# Designing a minibinder against an SRPBCC family protein

The target is an SRPBCC family protein from a Dehalococcoidia bacterium.

Target sequence: MTTLTTKTIVATIDAPFGKVAADLAETFTYPEWGAEFFDGPLRQDSSGGLIVHLPAMGRDVQYRVETDLEHGIFDIFIAPLDGQFAPPLPVRLLRKDDGVDVLRTLIRLPEIPEEGWEQRIAAMERELQRFNQHHQG

Starting binder sequence: GFFFLAFDIIAYTLGSYEEYEEAYERLSERLEKIEENGDDGDFEDYTDEQRERLEDLFNFLSFIIEHLEQ

Predicted structure:
Amino acid sequence: MTTLTTKTIVATIDAPFGKVAADLAETFTYPEWGAEFFDGPLRQDSSGGLIVHLPAMGRDVQYRVETDLEHGIFDIFIAPLDGQFAPPLPVRLLRKDDGVDVLRTLIRLPEIPEEGWEQRIAAMERELQRFNQHHQG
Amino acid sequence: GFFFLAFDIIAYTLGSYEEYEEAYERLSERLEKIEENGDDGDFEDYTDEQRERLEDLFNFLSFIIEHLEQ
């Protein structure tokens, strides 16, 4: 069994906790990149899960987010249409006196080579920097 | 809007060389069609940030495809 590598990226956002939490909840419900990736409104399957069509991949996927805004907990579940959910992708917010830490944990799956993993980390760091700039006061 | 989940969705739903290659090709086709039909401002309004995101995604897919080809 292959041991999976993880990396937690932290960004400190200079904004109130409630605003950061609300903005993340919106991002996970309706990401603006959806025009390139999502093709219309979410559907529910017969078990109550969400199904998203991804034009770039030519297939439907299962998608679910479990949220506790008060405690800054976001658990994201993704799976193929006929597959089982893996453990969630966690995002956590930590309250600070002058801001909020966003903790995003990435998991390196077996097919991802070192260069792809490094690209993934760098891309997420840039996204968190953009998210922070969006909140600058 | 941000590309928080695009990489995760790709990695958690695709697993084979053929699947990754098809995703790359489909994304490329969509971008080419957007570039060809950019008269209504949808393509010409692509920001430097959106272009950077797409480059990151293409590079990610390329590294995986090259790895799996071996």

All structures and binding effects described here are computed predictions, not experimental measurements.

## Step 1: Q to K at position 50, N to L at position 59

The modelled interaction gets stronger. In the binder's third helix, K50 grazes target E36, which the glutamine did not steadily reach, and L59 rests on target Q119 as the asparagine did. Charge attraction or leucine's preference for helices may help, but the contacts explain little. Both mutations enter the working design.

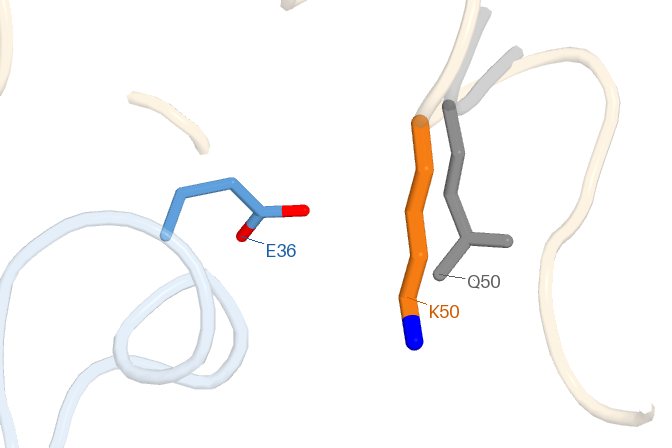
Q to K at position 50 near target E36, with the old side chain gray, the new one orange and target residues blue. These views use one predicted model apiece and draw its polar contacts as dashes; only those that persist from model to model count as bonds in the text.

## Step 2: D to K at position 56, F to L at position 60

This pair comes out far behind in the prediction and is dropped; the binder cannot be confidently placed. In the third helix, D56 had hydrogen-bonded to target Q119 and formed a salt bridge with R126, while F60 covered target I112, G116 and R120. Lysine would face a like charge, and leucine offers less surface, so either could be responsible.

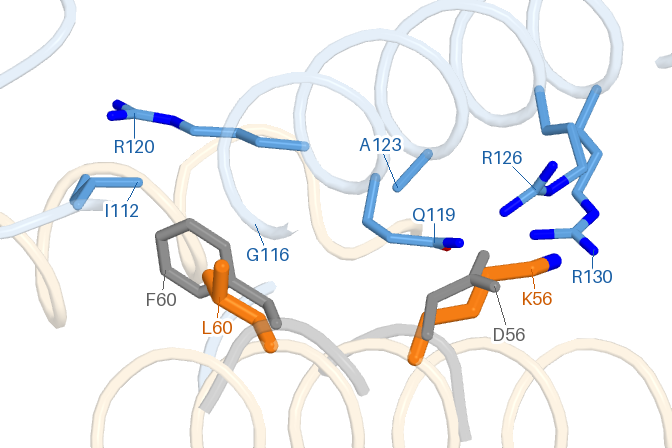
D to K at position 56 and F to L at position 60, with target I112, Q119, R120 and R126.

## Step 3: F to A at position 4, L to M at position 27

The modelled interaction gets weaker, so neither is kept. F4, in the binder's opening loop, had contacted target F28, R104, M124 and L128, whereas alanine reaches only M124 and E127. In the second helix, M27 keeps target A56 but loses F37. Reduced hydrophobic contact is a plausible cause.

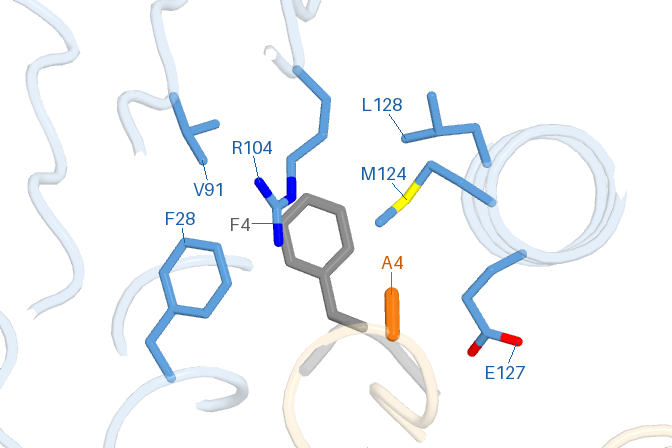
F to A at position 4, with target F28, R104, M124 and L128.

## Step 4: F to I at position 7, L to K at position 54, I to Y at position 64

The variant falls far behind in the prediction, with no reliable placement, and is discarded. F7, in the first helix, had lain against target R120 and A123, and I64 against target I112. Binder L54 had no steady target contact, though a charge there could disturb the fold.

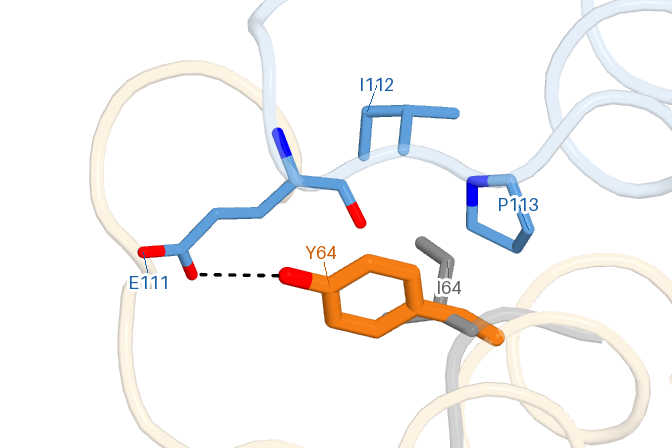
I to Y at position 64, with target E111, I112 and P113.

## Step 5: F to L at position 3, D to N at position 56, L to Y at position 68

These mutations weaken the modelled interaction and are set aside. F3 had packed against target W33, F37 and E127; leucine only brushes W33 and E127. Neutral N56 retains a backbone hydrogen bond to target Q119 but loses the R126 salt bridge. Position 68 remains peripheral, so the other changes are likelier causes.

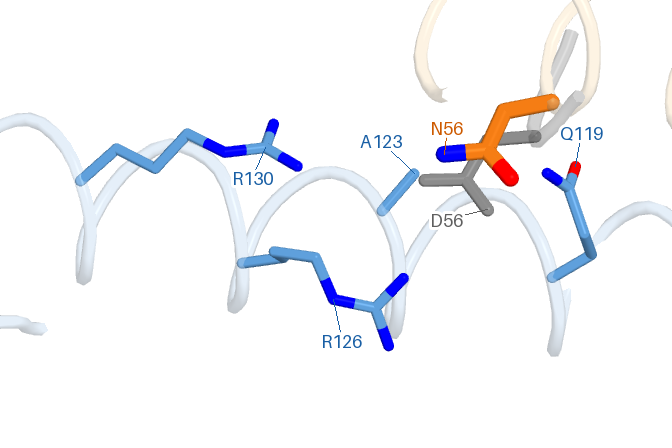
D to N at position 56, with target Q119, A123 and R126.

## Step 6: F to A at position 4, R to Y at position 53, L to K at position 59

The prediction comes out about level, and the working design stands. A4 again gives up the ring's contacts, and K59 still meets target Q119. Y53 trades a salt bridge with target E127 for packing on W33 and E127, and removes a positive charge near R130. This may offset the loss of F4.

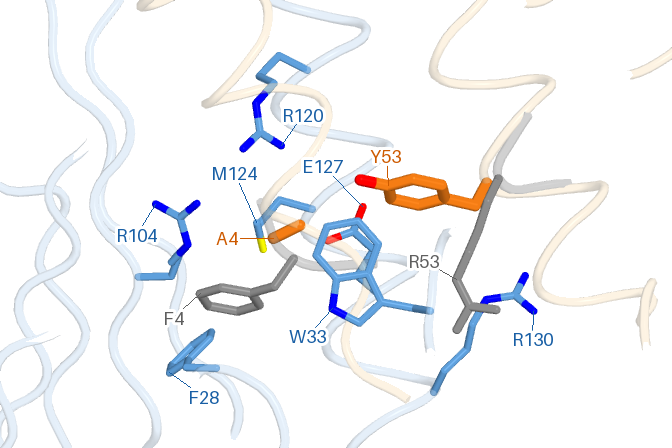
F to A at position 4 and R to Y at position 53, with target F28, W33, E127 and R130.

## Step 7: D to Y at position 8, E to D at position 52

The modelled interaction gets much weaker, no trustworthy complex emerges, and the pair is dropped. D8, in the first helix, had formed salt bridges with target R104 and R120, which neutral tyrosine cannot replace. D52 keeps its charge but may be too short to reach target R130 as E52 did.

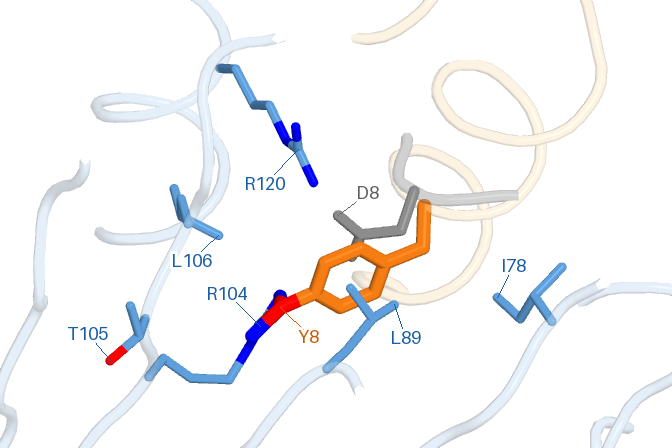
D to Y at position 8, with target L89, R104 and R120.

## Step 8: F to L at position 7, L to Y at position 59

This variant comes out behind in the prediction and is not kept. Y59 preserves the contact with target Q119, but L7 loses target R120 and scarcely reaches A123. Together with step 4, this suggests that a flat aromatic ring suits the surface beside that arginine.

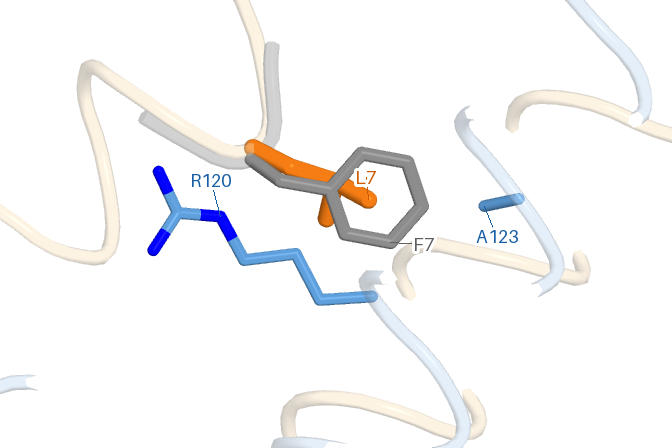
F to L at position 7, with target R120 and A123.

## Step 9: D to G at position 8, E to K at position 49, L to Q at position 59

The result is far behind in the prediction, with an uncertain binding position, so all are discarded. Glycine removes the acid that paired with target R104 and R120 and may loosen the helix. K49 puts a positive charge where glutamate touched target R130. The effect of Q59, replacing the leucine beside target Q119, cannot be separated.

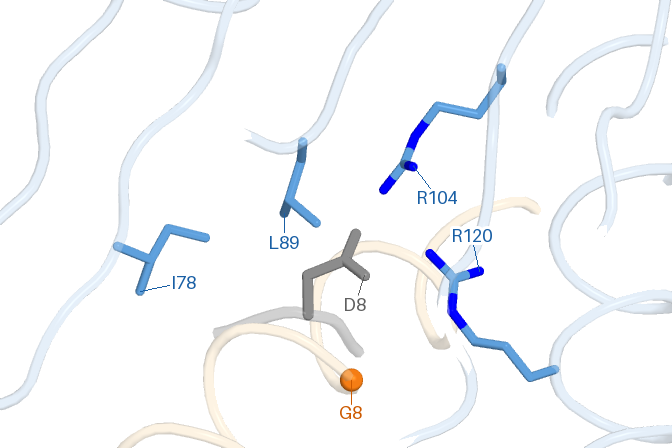
D to G at position 8, laid onto the earlier design's pose, with target R104 and R120.

## Step 10: F to Y at position 2, R to N at position 26, L to M at position 57

The modelled interaction is essentially unchanged, and the working design stays. Y2 keeps target F131, loses L24, reaches H135 and hydrogen-bonds to the backbone of H134. N26 largely withdraws from target A56 and M57, while binder M57 preserves the contact with target F37. Gains and losses may cancel.

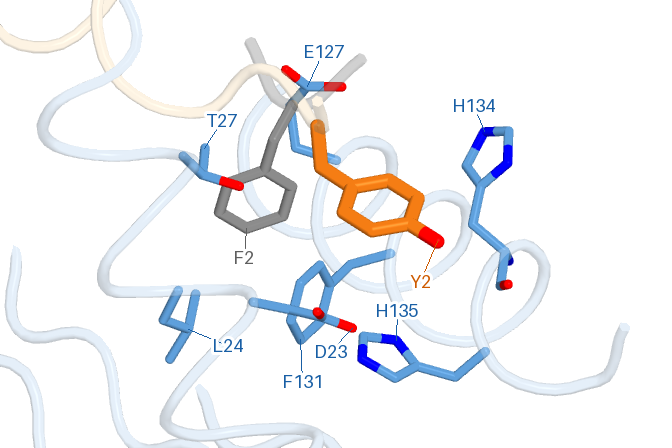
F to Y at position 2, with target L24, F131, H134 and H135.

## Step 11: G to S at position 1, L to I at position 5, G to F at position 15

This variant comes out ahead in the prediction and becomes the working design. In the loop after the first helix, F15 covers target L54, M57 and R59, where glycine had no steady contact. S1 exchanges a backbone hydrogen bond to target E32 for packing on W33, and I5 retains only Y63 from leucine's contacts. The added ring is the likeliest benefit, though it is not tested alone.

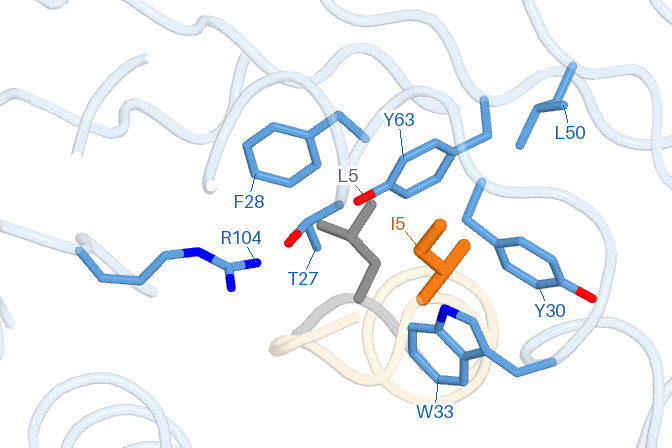
L to I at position 5, with target F28, W33 and Y63.

## Step 12: E to N at position 52, D to Q at position 56

The modelled interaction weakens sharply, and neither mutation stays. N52 loses the salt bridge to target R130. Q56 has a hydrogen bond to target R126 in place of a salt bridge, and loses Q119 and A123. This arginine-rich target helix appears to prefer acids to amides.

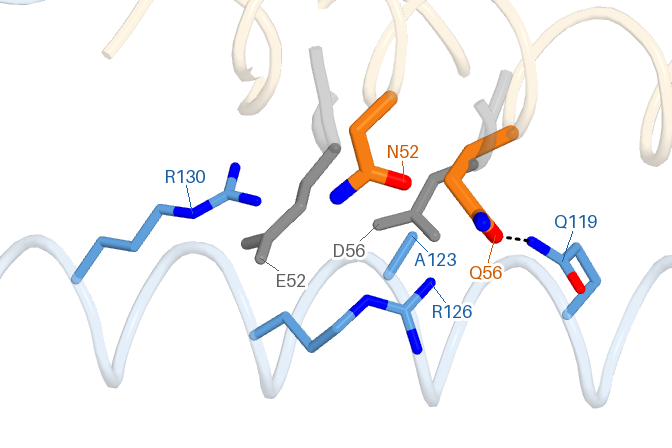
E to N at position 52 and D to Q at position 56, with target Q119, R126 and R130.

## Step 13: F to N at position 15, E to A at position 19, E to V at position 22

The prediction puts this set far behind, and it is dropped. N15 hydrogen-bonds to target R59 but gives up the ring's hydrophobic packing. In the second helix, A19 loses the salt bridge to R59, and V22 only skims target A56. A single polar bond apparently cannot make up for these losses.

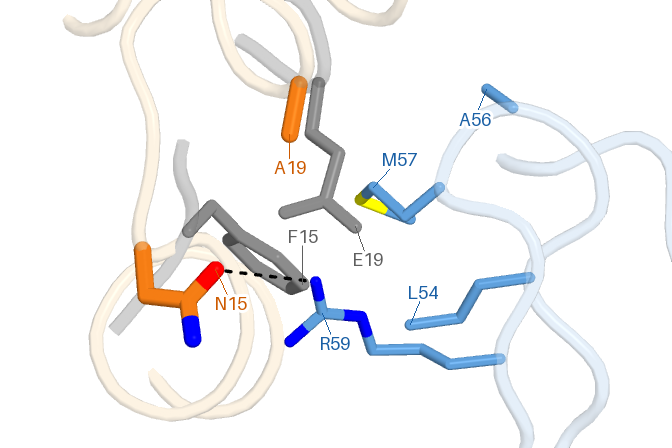
F to N at position 15 and E to A at position 19, with target L54, M57 and R59.

## Step 14: D to F at position 8, R to H at position 30, F to Y at position 60

The modelled interaction is far weaker, with no confident placement, so the working design is unchanged. F8 can neither pair with target R104 and R120 nor hydrogen-bond to Y63. R30 had only grazed target E36, while Y60 adds a hydroxyl to the ring that lay against target G116. Losing D8 is the thread shared with steps 7 and 9.

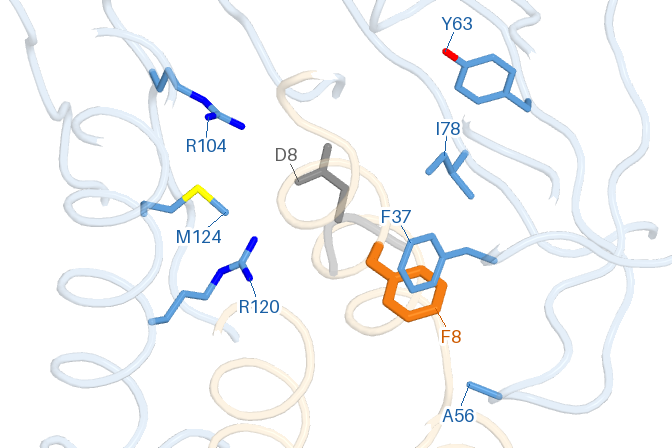
D to F at position 8, with target Y63, R104 and R120.

## Step 15: I to E at position 10, F to L at position 63

The pair lands far behind in the prediction and is discarded. E10 leaves target F37 and sits against L54 and M57, hydrophobic neighbours that probably suit a charge poorly. In the third helix, L63 keeps target E115 and G116 but loses Q119.

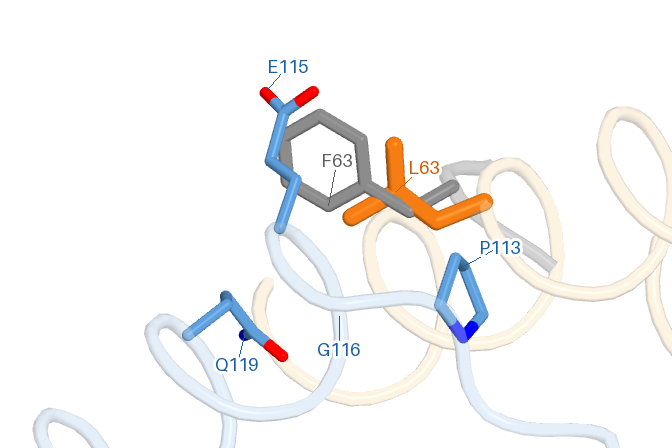
F to L at position 63, with target E115, G116 and Q119.

## Step 16: L to P at position 14, E to R at position 22, R to Y at position 26

The modelled interaction gets stronger, and all three join the working design. R22 adds hydrogen bonds to the backbone of target A56 and M57, while Y26 exchanges a salt bridge with target D39 for packing on F37 and A56. P14 loses a backbone hydrogen bond to target R59 but may stiffen its loop. Their separate contributions are unknown.

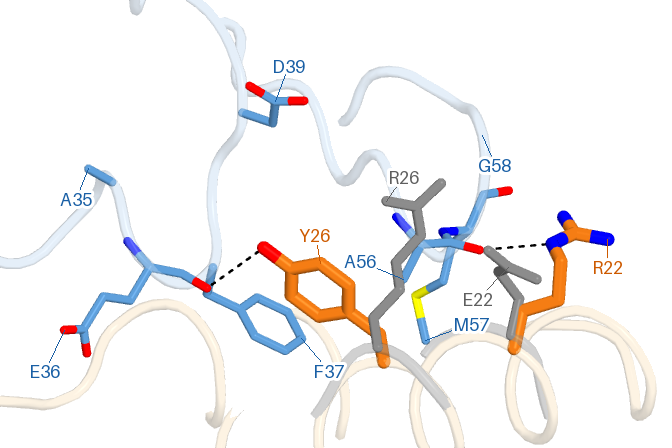
E to R at position 22 and R to Y at position 26, with target F37, D39, A56 and M57.

## Step 17: D to V at position 39, I to V at position 64

The variant draws level in the prediction and is not adopted. Binder position 39, in a loop, has no steady target contact with either residue. V64 slips off target I112 and brushes E111 and P113, suggesting that this edge tolerates a smaller side chain.

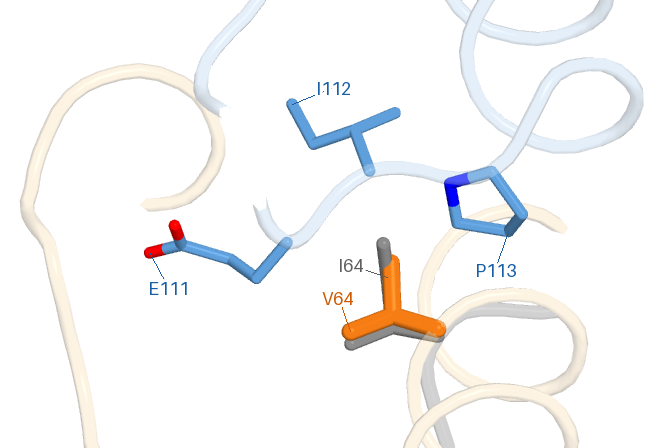
I to V at position 64, with target E111, I112 and P113.

## The resulting design

The best design carries the mutations of steps 1, 11 and 16. It comes out far ahead of the start in the prediction, with a confidently modelled interface.

Final binder sequence: SFFFIAFDIIAYTPFSYEEYERAYEYLSERLEKIEENGDDGDFEDYTDEKRERLEDLFLFLSFIIEHLEQ

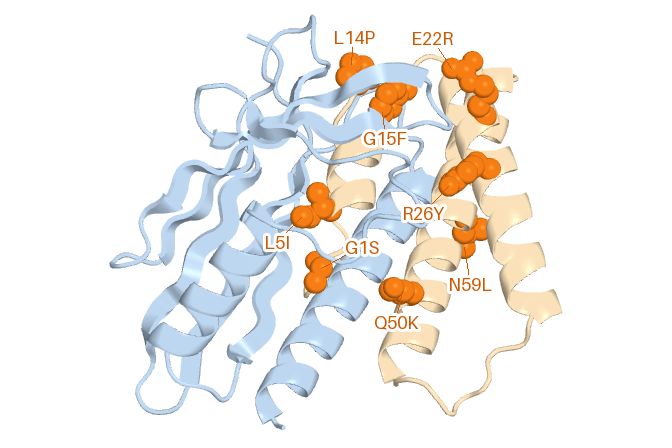
The final complex, with the target pale blue, the binder pale orange and side chains that differ from the start as orange spheres.

## What this target wants from a binder

Because the mutations came in groups, each single-position preference is an inference. The predictions favor acids facing the target's arginines: binder D8 against R104 and R120, and D56 against R126. Every variant replacing either comes out behind. E52 and E19 similarly pair with target R130 and R59.

They also favor aromatic and hydrophobic packing. In the final model, binder F3 occupies the patch around target F28, M124 and L128 that F4 held earlier. F7, F60 and F63 lie along the target helix from E115 to A123, and I10, F15 and Y26 cover the region around target F37, L54, A56 and M57, with binder R22 bonding to the backbone nearby.

The predictions argue against neutralizing or reversing those acids, shrinking the rings at binder positions 7, 60 and 63, or placing polar side chains at 10 and 15. Positions 39, 59 and 64 appear to allow some variation.